Researcher: The surface this nanobody covers is mostly β-strand, with aromatic and charged side chains, on a DUF2963 domain-containing protein from Phytoplasma.

The target: MTKKIMYKADDKTIDFIVEYNDKGQRIKEIDYKPDGKTIHYISEFNDKGQKIKEITYYPNGKTIHYISEFNDKGQMIKEIFYCIDGETIDCIEEFNDKGRIIKKIIYRYENKN

The starting binder: QVQLQESGGGLVQPGGSLRLSCAASGSGFRRYSMGWYRQAPGKQREQVATISVDGSTNYADSVKGRFTISRDNAKNTVYLQMNSLKPEDTAVYYCNANQKGYYDPDYNSWGQGTQVTVSS

Co-folded model of the target and the binder:
Amino acid sequence: MTKKIMYKADDKTIDFIVEYNDKGQRIKEIDYKPDGKTIHYISEFNDKGQKIKEITYYPNGKTIHYISEFNDKGQMIKEIFYCIDGETIDCIEEFNDKGRIIKKIIYRYENKN
Amino acid sequence: QVQLQESGGGLVQPGGSLRLSCAASGSGFRRYSMGWYRQAPGKQREQVATISVDGSTNYADSVKGRFTISRDNAKNTVYLQMNSLKPEDTAVYYCNANQKGYYDPDYNSWGQGTQVTVSS
């Protein structure tokens, strides 16, 4: 298990952090916002180098905004959206192999009247 | 991919009010920062108001205190309440959805626009 910190051109600001397995394949990546301190998203990869999951945070960098799941062809199959607390599920969407939504469950409704 | 359709434009007298709506179809509305832009004849398109995924808003100085942006994630809709309208607010108003939190042509979706005309 090897971890590497990648910096922006200034050699000070973190761009992303990558984790590799013992075969040198990328298994995880932490991507930061331009400040190099606030997490934007975390990606997970299978042993073929394909993204299988991505966790995206709200602007605060602390609470989960949504989780995306991908199949072994790189196509999104599911997204789970959270409320600002990062714990309460707001909505779940599922997709077919053409990228079209096939299921949507809304857990929270907003009253805008 | 998200598709956007504006409505609510029209002709109104100075001092009047209009409410614009932007209905979004497609997936992932909750991930987008949403915005309203406008373009008057002979001018470049300008930002009017934006609303982020966490609900935070920004307004052009020329509309602060008069316009209010809001969103309803359950209805996939963003609104612009326009009060105290002036002739200089006359423009085509466009809805925008941005997936990255900054402008990028490959990650922006635009509506077709709705005309707002403020004339005495």

Numbering is sequential along each chain, not by an antibody scheme. What does V53I in CDR2 do?

Modeller: It underperforms the start in silico. All structures and binding effects here are predictions, not measurements, and may be mistaken. Binder Val53 rests against target Tyr58, Pro59 and His65, whereas the isoleucine variant has no reliable placement. The extra methyl group may crowd this spot.

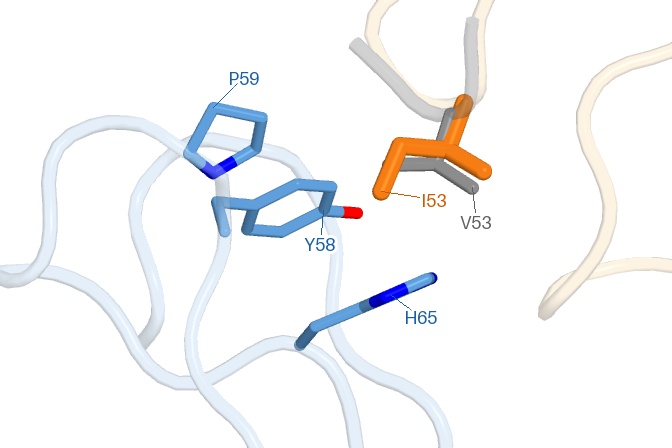
V53I, with the old side chain gray, the new one orange, and target Tyr58, Pro59 and His65 blue. Only one of the repeated predictions is pictured each time, with dashes for its possible hydrogen bonds; some don't hold up in repeat predictions, and the text doesn't count them.

Researcher: What about G101K in CDR3?

Modeller: This outperforms the start in silico and is carried forward. The glycine has no lasting contact, but lysine lies against target His40 and Tyr41, forms a salt bridge with Glu54, and hydrogen-bonds to Thr56 and Tyr66. A long hydrocarbon stem with a positive tip probably suits aromatic rings beside an acid. Binder Gln99 also gains a hydrogen bond to target Tyr66.

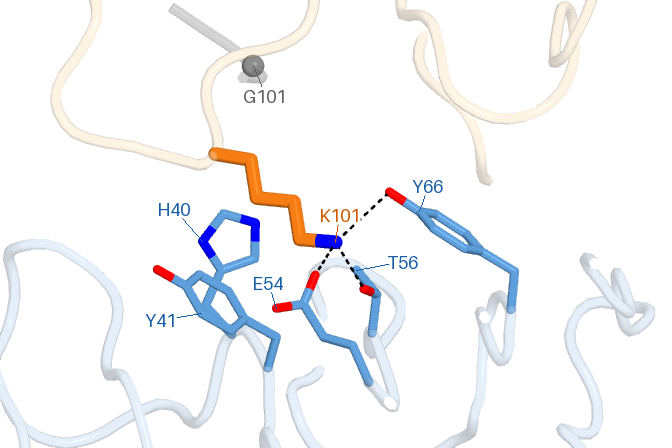
G101K, with the old binder overlaid on the new pose, beside target His40, Tyr41, Glu54, Thr56 and Tyr66.

Researcher: And R30N in CDR1?

Modeller: In silico it greatly underperforms the best design so far. Binder Arg30 leans on target Phe81, Asp90 and Cys91, pairs its charge with Asp90, and hydrogen-bonds through its backbone to His65. With asparagine, no dependable pose emerges, plausibly because a short, neutral side chain cannot replace the salt bridge.

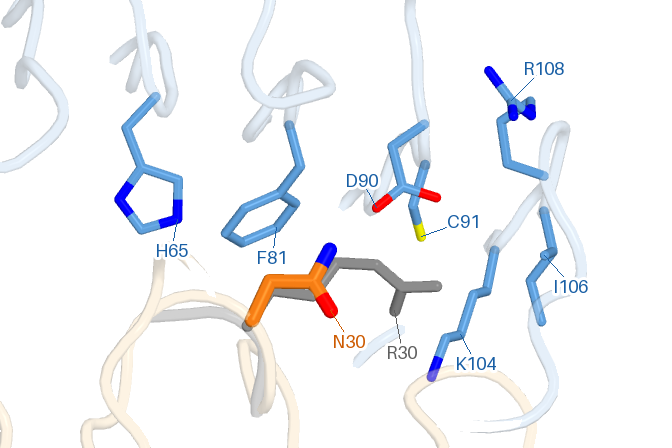
R30N overlaid on the earlier pose, near target His65, Phe81, Asp90 and Cys91.

Researcher: How does R30Q compare?

Modeller: It too falls far short of the best design so far in silico, and its placement is uncertain. Glutamine is longer than asparagine but still uncharged, so added length and polarity apparently cannot stand in for arginine beside target Asp90.

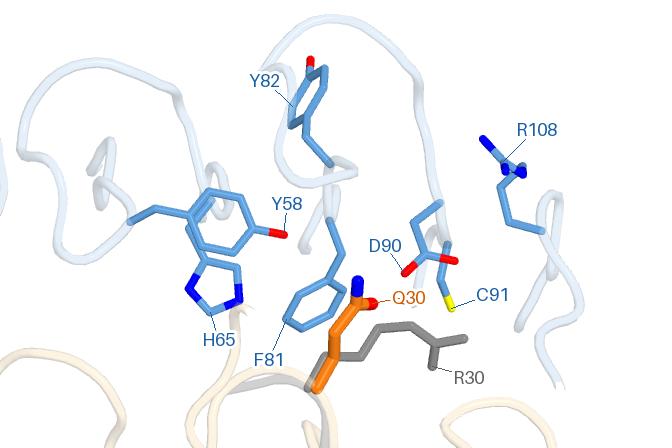
R30Q overlaid on the earlier pose, near target His65, Phe81, Asp90 and Cys91.

Researcher: What happens with I51P in CDR2?

Modeller: The variant underperforms badly in silico. Binder Ile51 has no persistent target contact, so contacts don't explain why the pose becomes unreliable. Proline restricts the backbone and removes an amide hydrogen, which could disturb the nanobody's own fold.

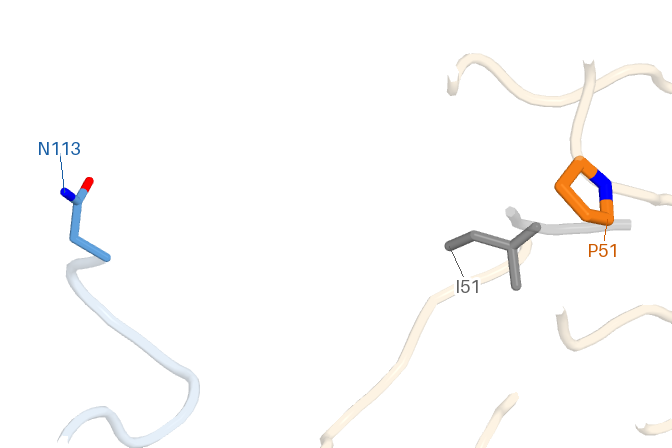
I51P, shown with target Asn113.

Researcher: What does V53I do now that G101K is in place?

Modeller: It underperforms in silico here too. This time isoleucine touches the same target residues as valine, Tyr58, Pro59 and His65, but neighbouring binder Asp54 loses its contact with target Pro59. The added bulk may nudge the loop without finding a new partner.

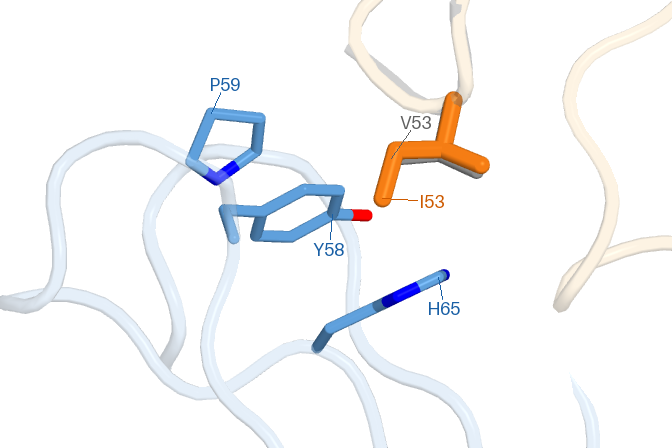
V53I beside target Tyr58, Pro59 and His65.

Researcher: And next door, D54L?

Modeller: That step underperforms by a wide margin in silico. Binder Asp54 sits against target Pro59, while the leucine variant cannot be placed with confidence. The position may need a small or polar side chain, though the contacts don't settle this.

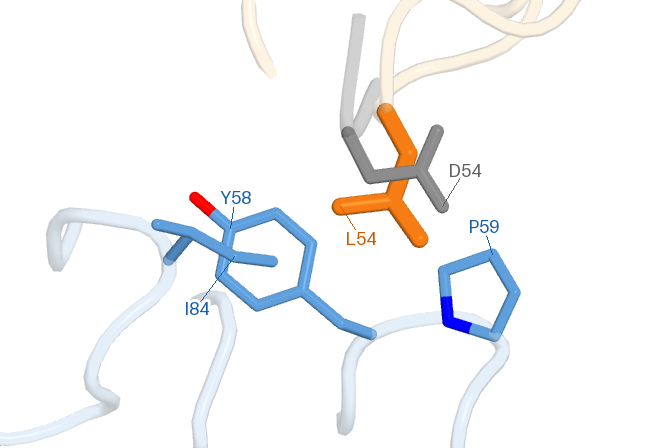
D54L beside target Tyr58, Pro59 and Ile84.

Researcher: How does Y102Q in CDR3 fare?

Modeller: It outperforms the best design so far in silico and joins G101K. Binder Tyr102 lies against target Tyr41 and hydrogen-bonds to Lys51 and Glu54. Glutamine trades these for a backbone hydrogen bond with target Tyr41. Meanwhile binder Tyr103 gains a hydrogen bond to target Asp15 and contact with Phe16, although binder Arg31 loses some packing. The slimmer side chain may let CDR3 settle differently.

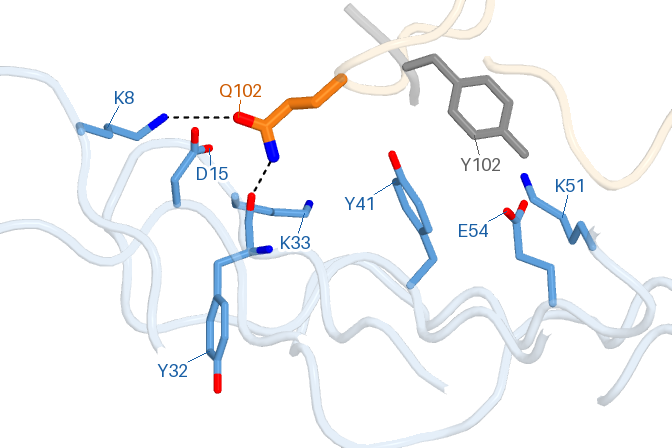
Y102Q among target Lys8, Tyr32, Tyr41, Lys51 and Glu54.

Researcher: What about S27L in CDR1?

Modeller: In silico, it underperforms heavily. Serine touches target Phe95, and leucine keeps that contact while also reaching target Ile101. However, binder Lys101 comes away from target His40. Extra bulk here may shift the whole binder, so more local hydrophobic contact need not help.

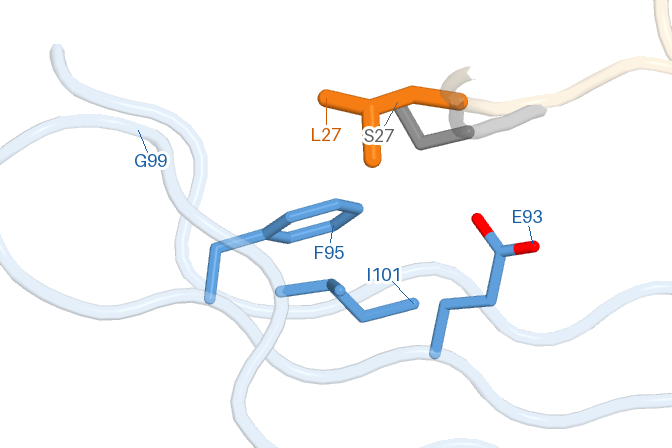
S27L beside target Glu93, Phe95 and Ile101.

Researcher: And G28P beside it?

Modeller: This also greatly underperforms in silico. Binder Gly28 makes a backbone hydrogen bond to target Glu93. Proline, which has no amide hydrogen to donate, instead presses against target Phe81, Glu93, Phe95 and Ile101. Despite other new packing, binder Ser27, Gln99 and Lys101 lose their respective interactions with target Phe95, Tyr66 and His40, suggesting a disturbance that spreads to CDR3.

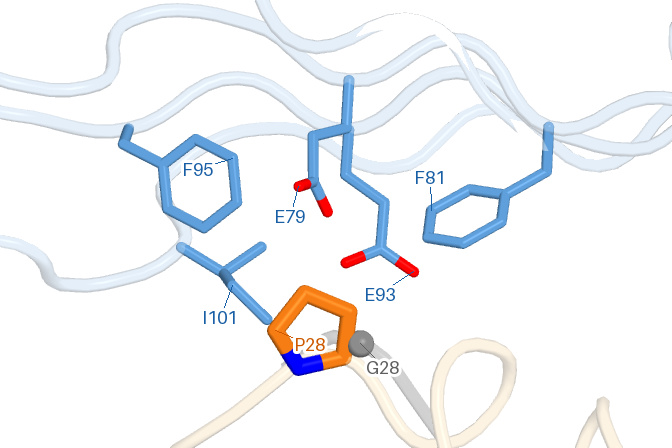
G28P beside target Phe81, Glu93, Phe95 and Ile101.

Researcher: What does Y103P do in CDR3?

Modeller: It comes out about level in silico and is not kept. Tyrosine's hydrogen bond to target Asp15 and contact with Phe16 disappear, and proline only grazes target Tyr41. The contacts don't explain why that costs so little; a stiffer loop might compensate.

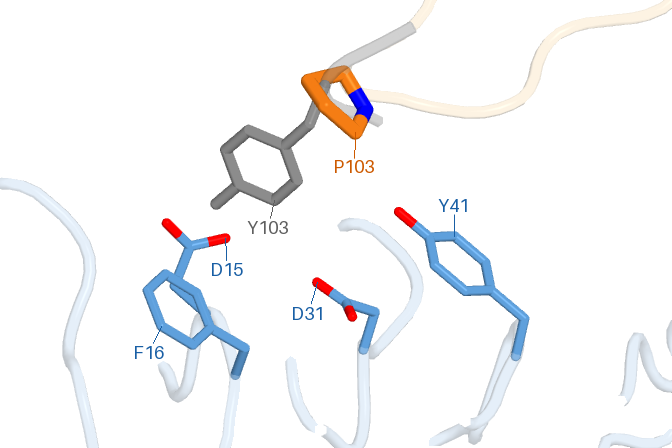
Y103P near target Asp15, Phe16, Asp31 and Tyr41.

Researcher: How about R31L in CDR1?

Modeller: It underperforms sharply in silico. Binder Arg31 lies along target Tyr66 and forms a salt bridge with Glu79. Leucine gives no trustworthy pose, probably because it offers that acid no positive partner.

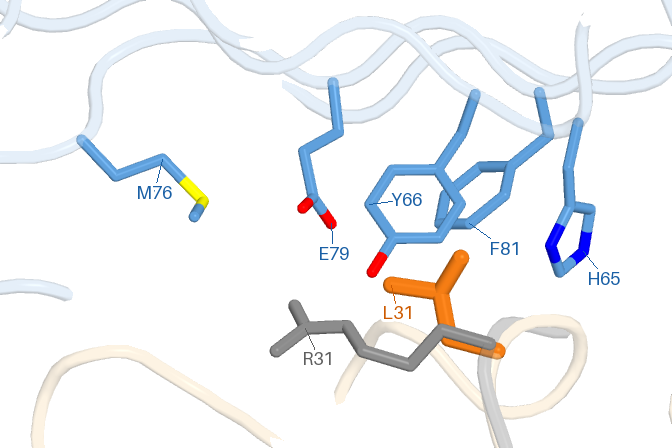
R31L overlaid on the earlier pose, near target Tyr66, Glu79 and Phe81.

Researcher: Back in CDR3, what about Y103H?

Modeller: Histidine outperforms tyrosine in silico, so the edit joins G101K/Y102Q. It keeps the hydrogen bond to target Asp15 and the contact with Phe16, and adds a hydrogen bond to Asp31. A compact aromatic ring with nitrogen atoms seems well suited to these acids. Binder Arg31 also regains contact with target Phe81.

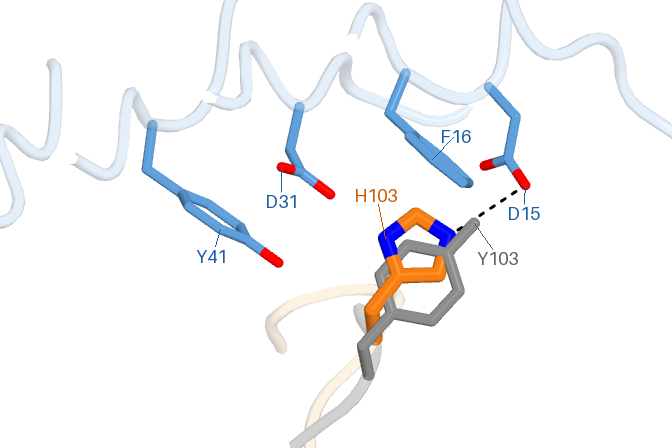
Y103H near target Asp15, Phe16, Asp31 and Tyr41.

Researcher: And R31K?

Modeller: In silico it roughly matches the best design so far, and arginine stays. Lysine preserves the packing against target Tyr66 and Phe81 and the salt bridge with Glu79. Set beside the leucine result, this suggests that a long, positive side chain is what matters.

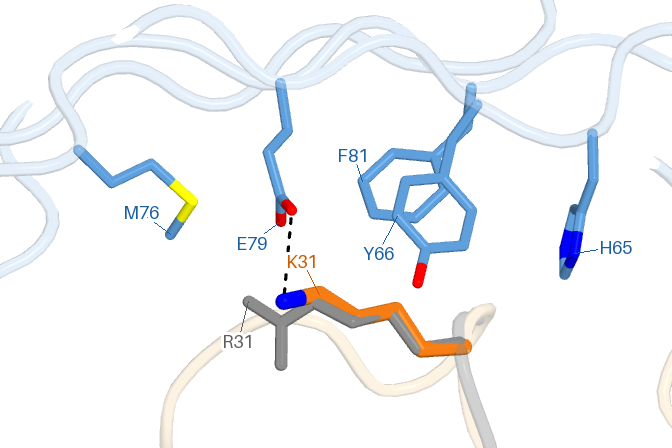
R31K beside target Tyr66, Glu79 and Phe81.

Researcher: What happens with R30F?

Modeller: It underperforms severely in silico, with no convincing pose. Phenylalanine could in principle pack against target Phe81, as arginine does, but it cannot pair with Asp90. Like asparagine and glutamine, it lacks the charge and reach this position appears to need.

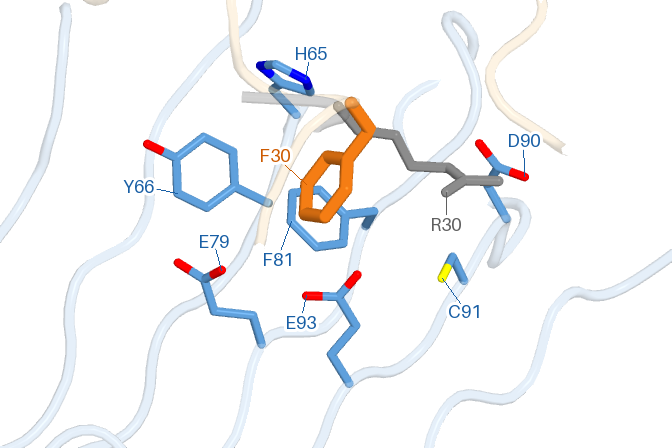
R30F overlaid on the earlier pose, near target His65, Phe81, Asp90 and Cys91.

Researcher: And D54T in CDR2?

Modeller: Performance is essentially unchanged in silico, so aspartate stays. Threonine keeps the contact with target Pro59 and adds Tyr58 and Ile84, to no clear benefit. Since threonine is tolerated and leucine is not, small size or polarity probably matters more than negative charge.

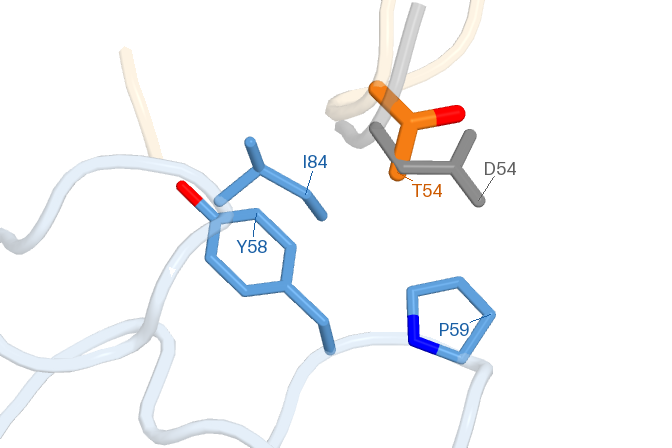
D54T beside target Tyr58, Pro59 and Ile84.

Researcher: Which design is best overall?

Modeller: G101K/Y102Q/Y103H, which far outperforms the start in silico and has a confidently predicted interface.

Its sequence: QVQLQESGGGLVQPGGSLRLSCAASGSGFRRYSMGWYRQAPGKQREQVATISVDGSTNYADSVKGRFTISRDNAKNTVYLQMNSLKPEDTAVYYCNANQKKQHDPDYNSWGQGTQVTVSS

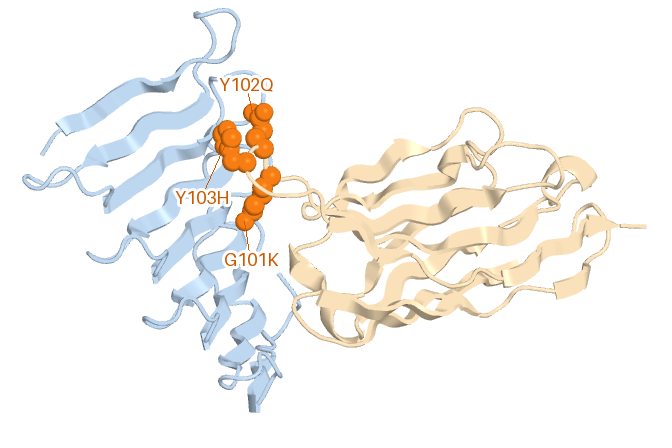
The final complex, with the target pale blue, the binder pale orange, and the G101K/Y102Q/Y103H side chains as orange spheres.

Researcher: So what does this target want from a binder?

Modeller: The predictions favor long, positive side chains that lie across aromatic rings and end at acids. Binder Arg30 pairs with target Asp90, arginine or lysine at binder position 31 with target Glu79, and binder Lys101 with target Glu54. Further along CDR3, they favor glutamine at 102, which in the final model hydrogen-bonds to target Lys8 and the Tyr32 backbone, and histidine at 103, facing target Asp15, Phe16 and Asp31.

Elsewhere on the binder they favor compact residues: Ser27, Gly28, Val53, and aspartate or threonine at 54. They argue against removing the charge at 30 or 31, adding hydrophobic bulk at 27, 53 or 54, and placing proline at 28 or 51.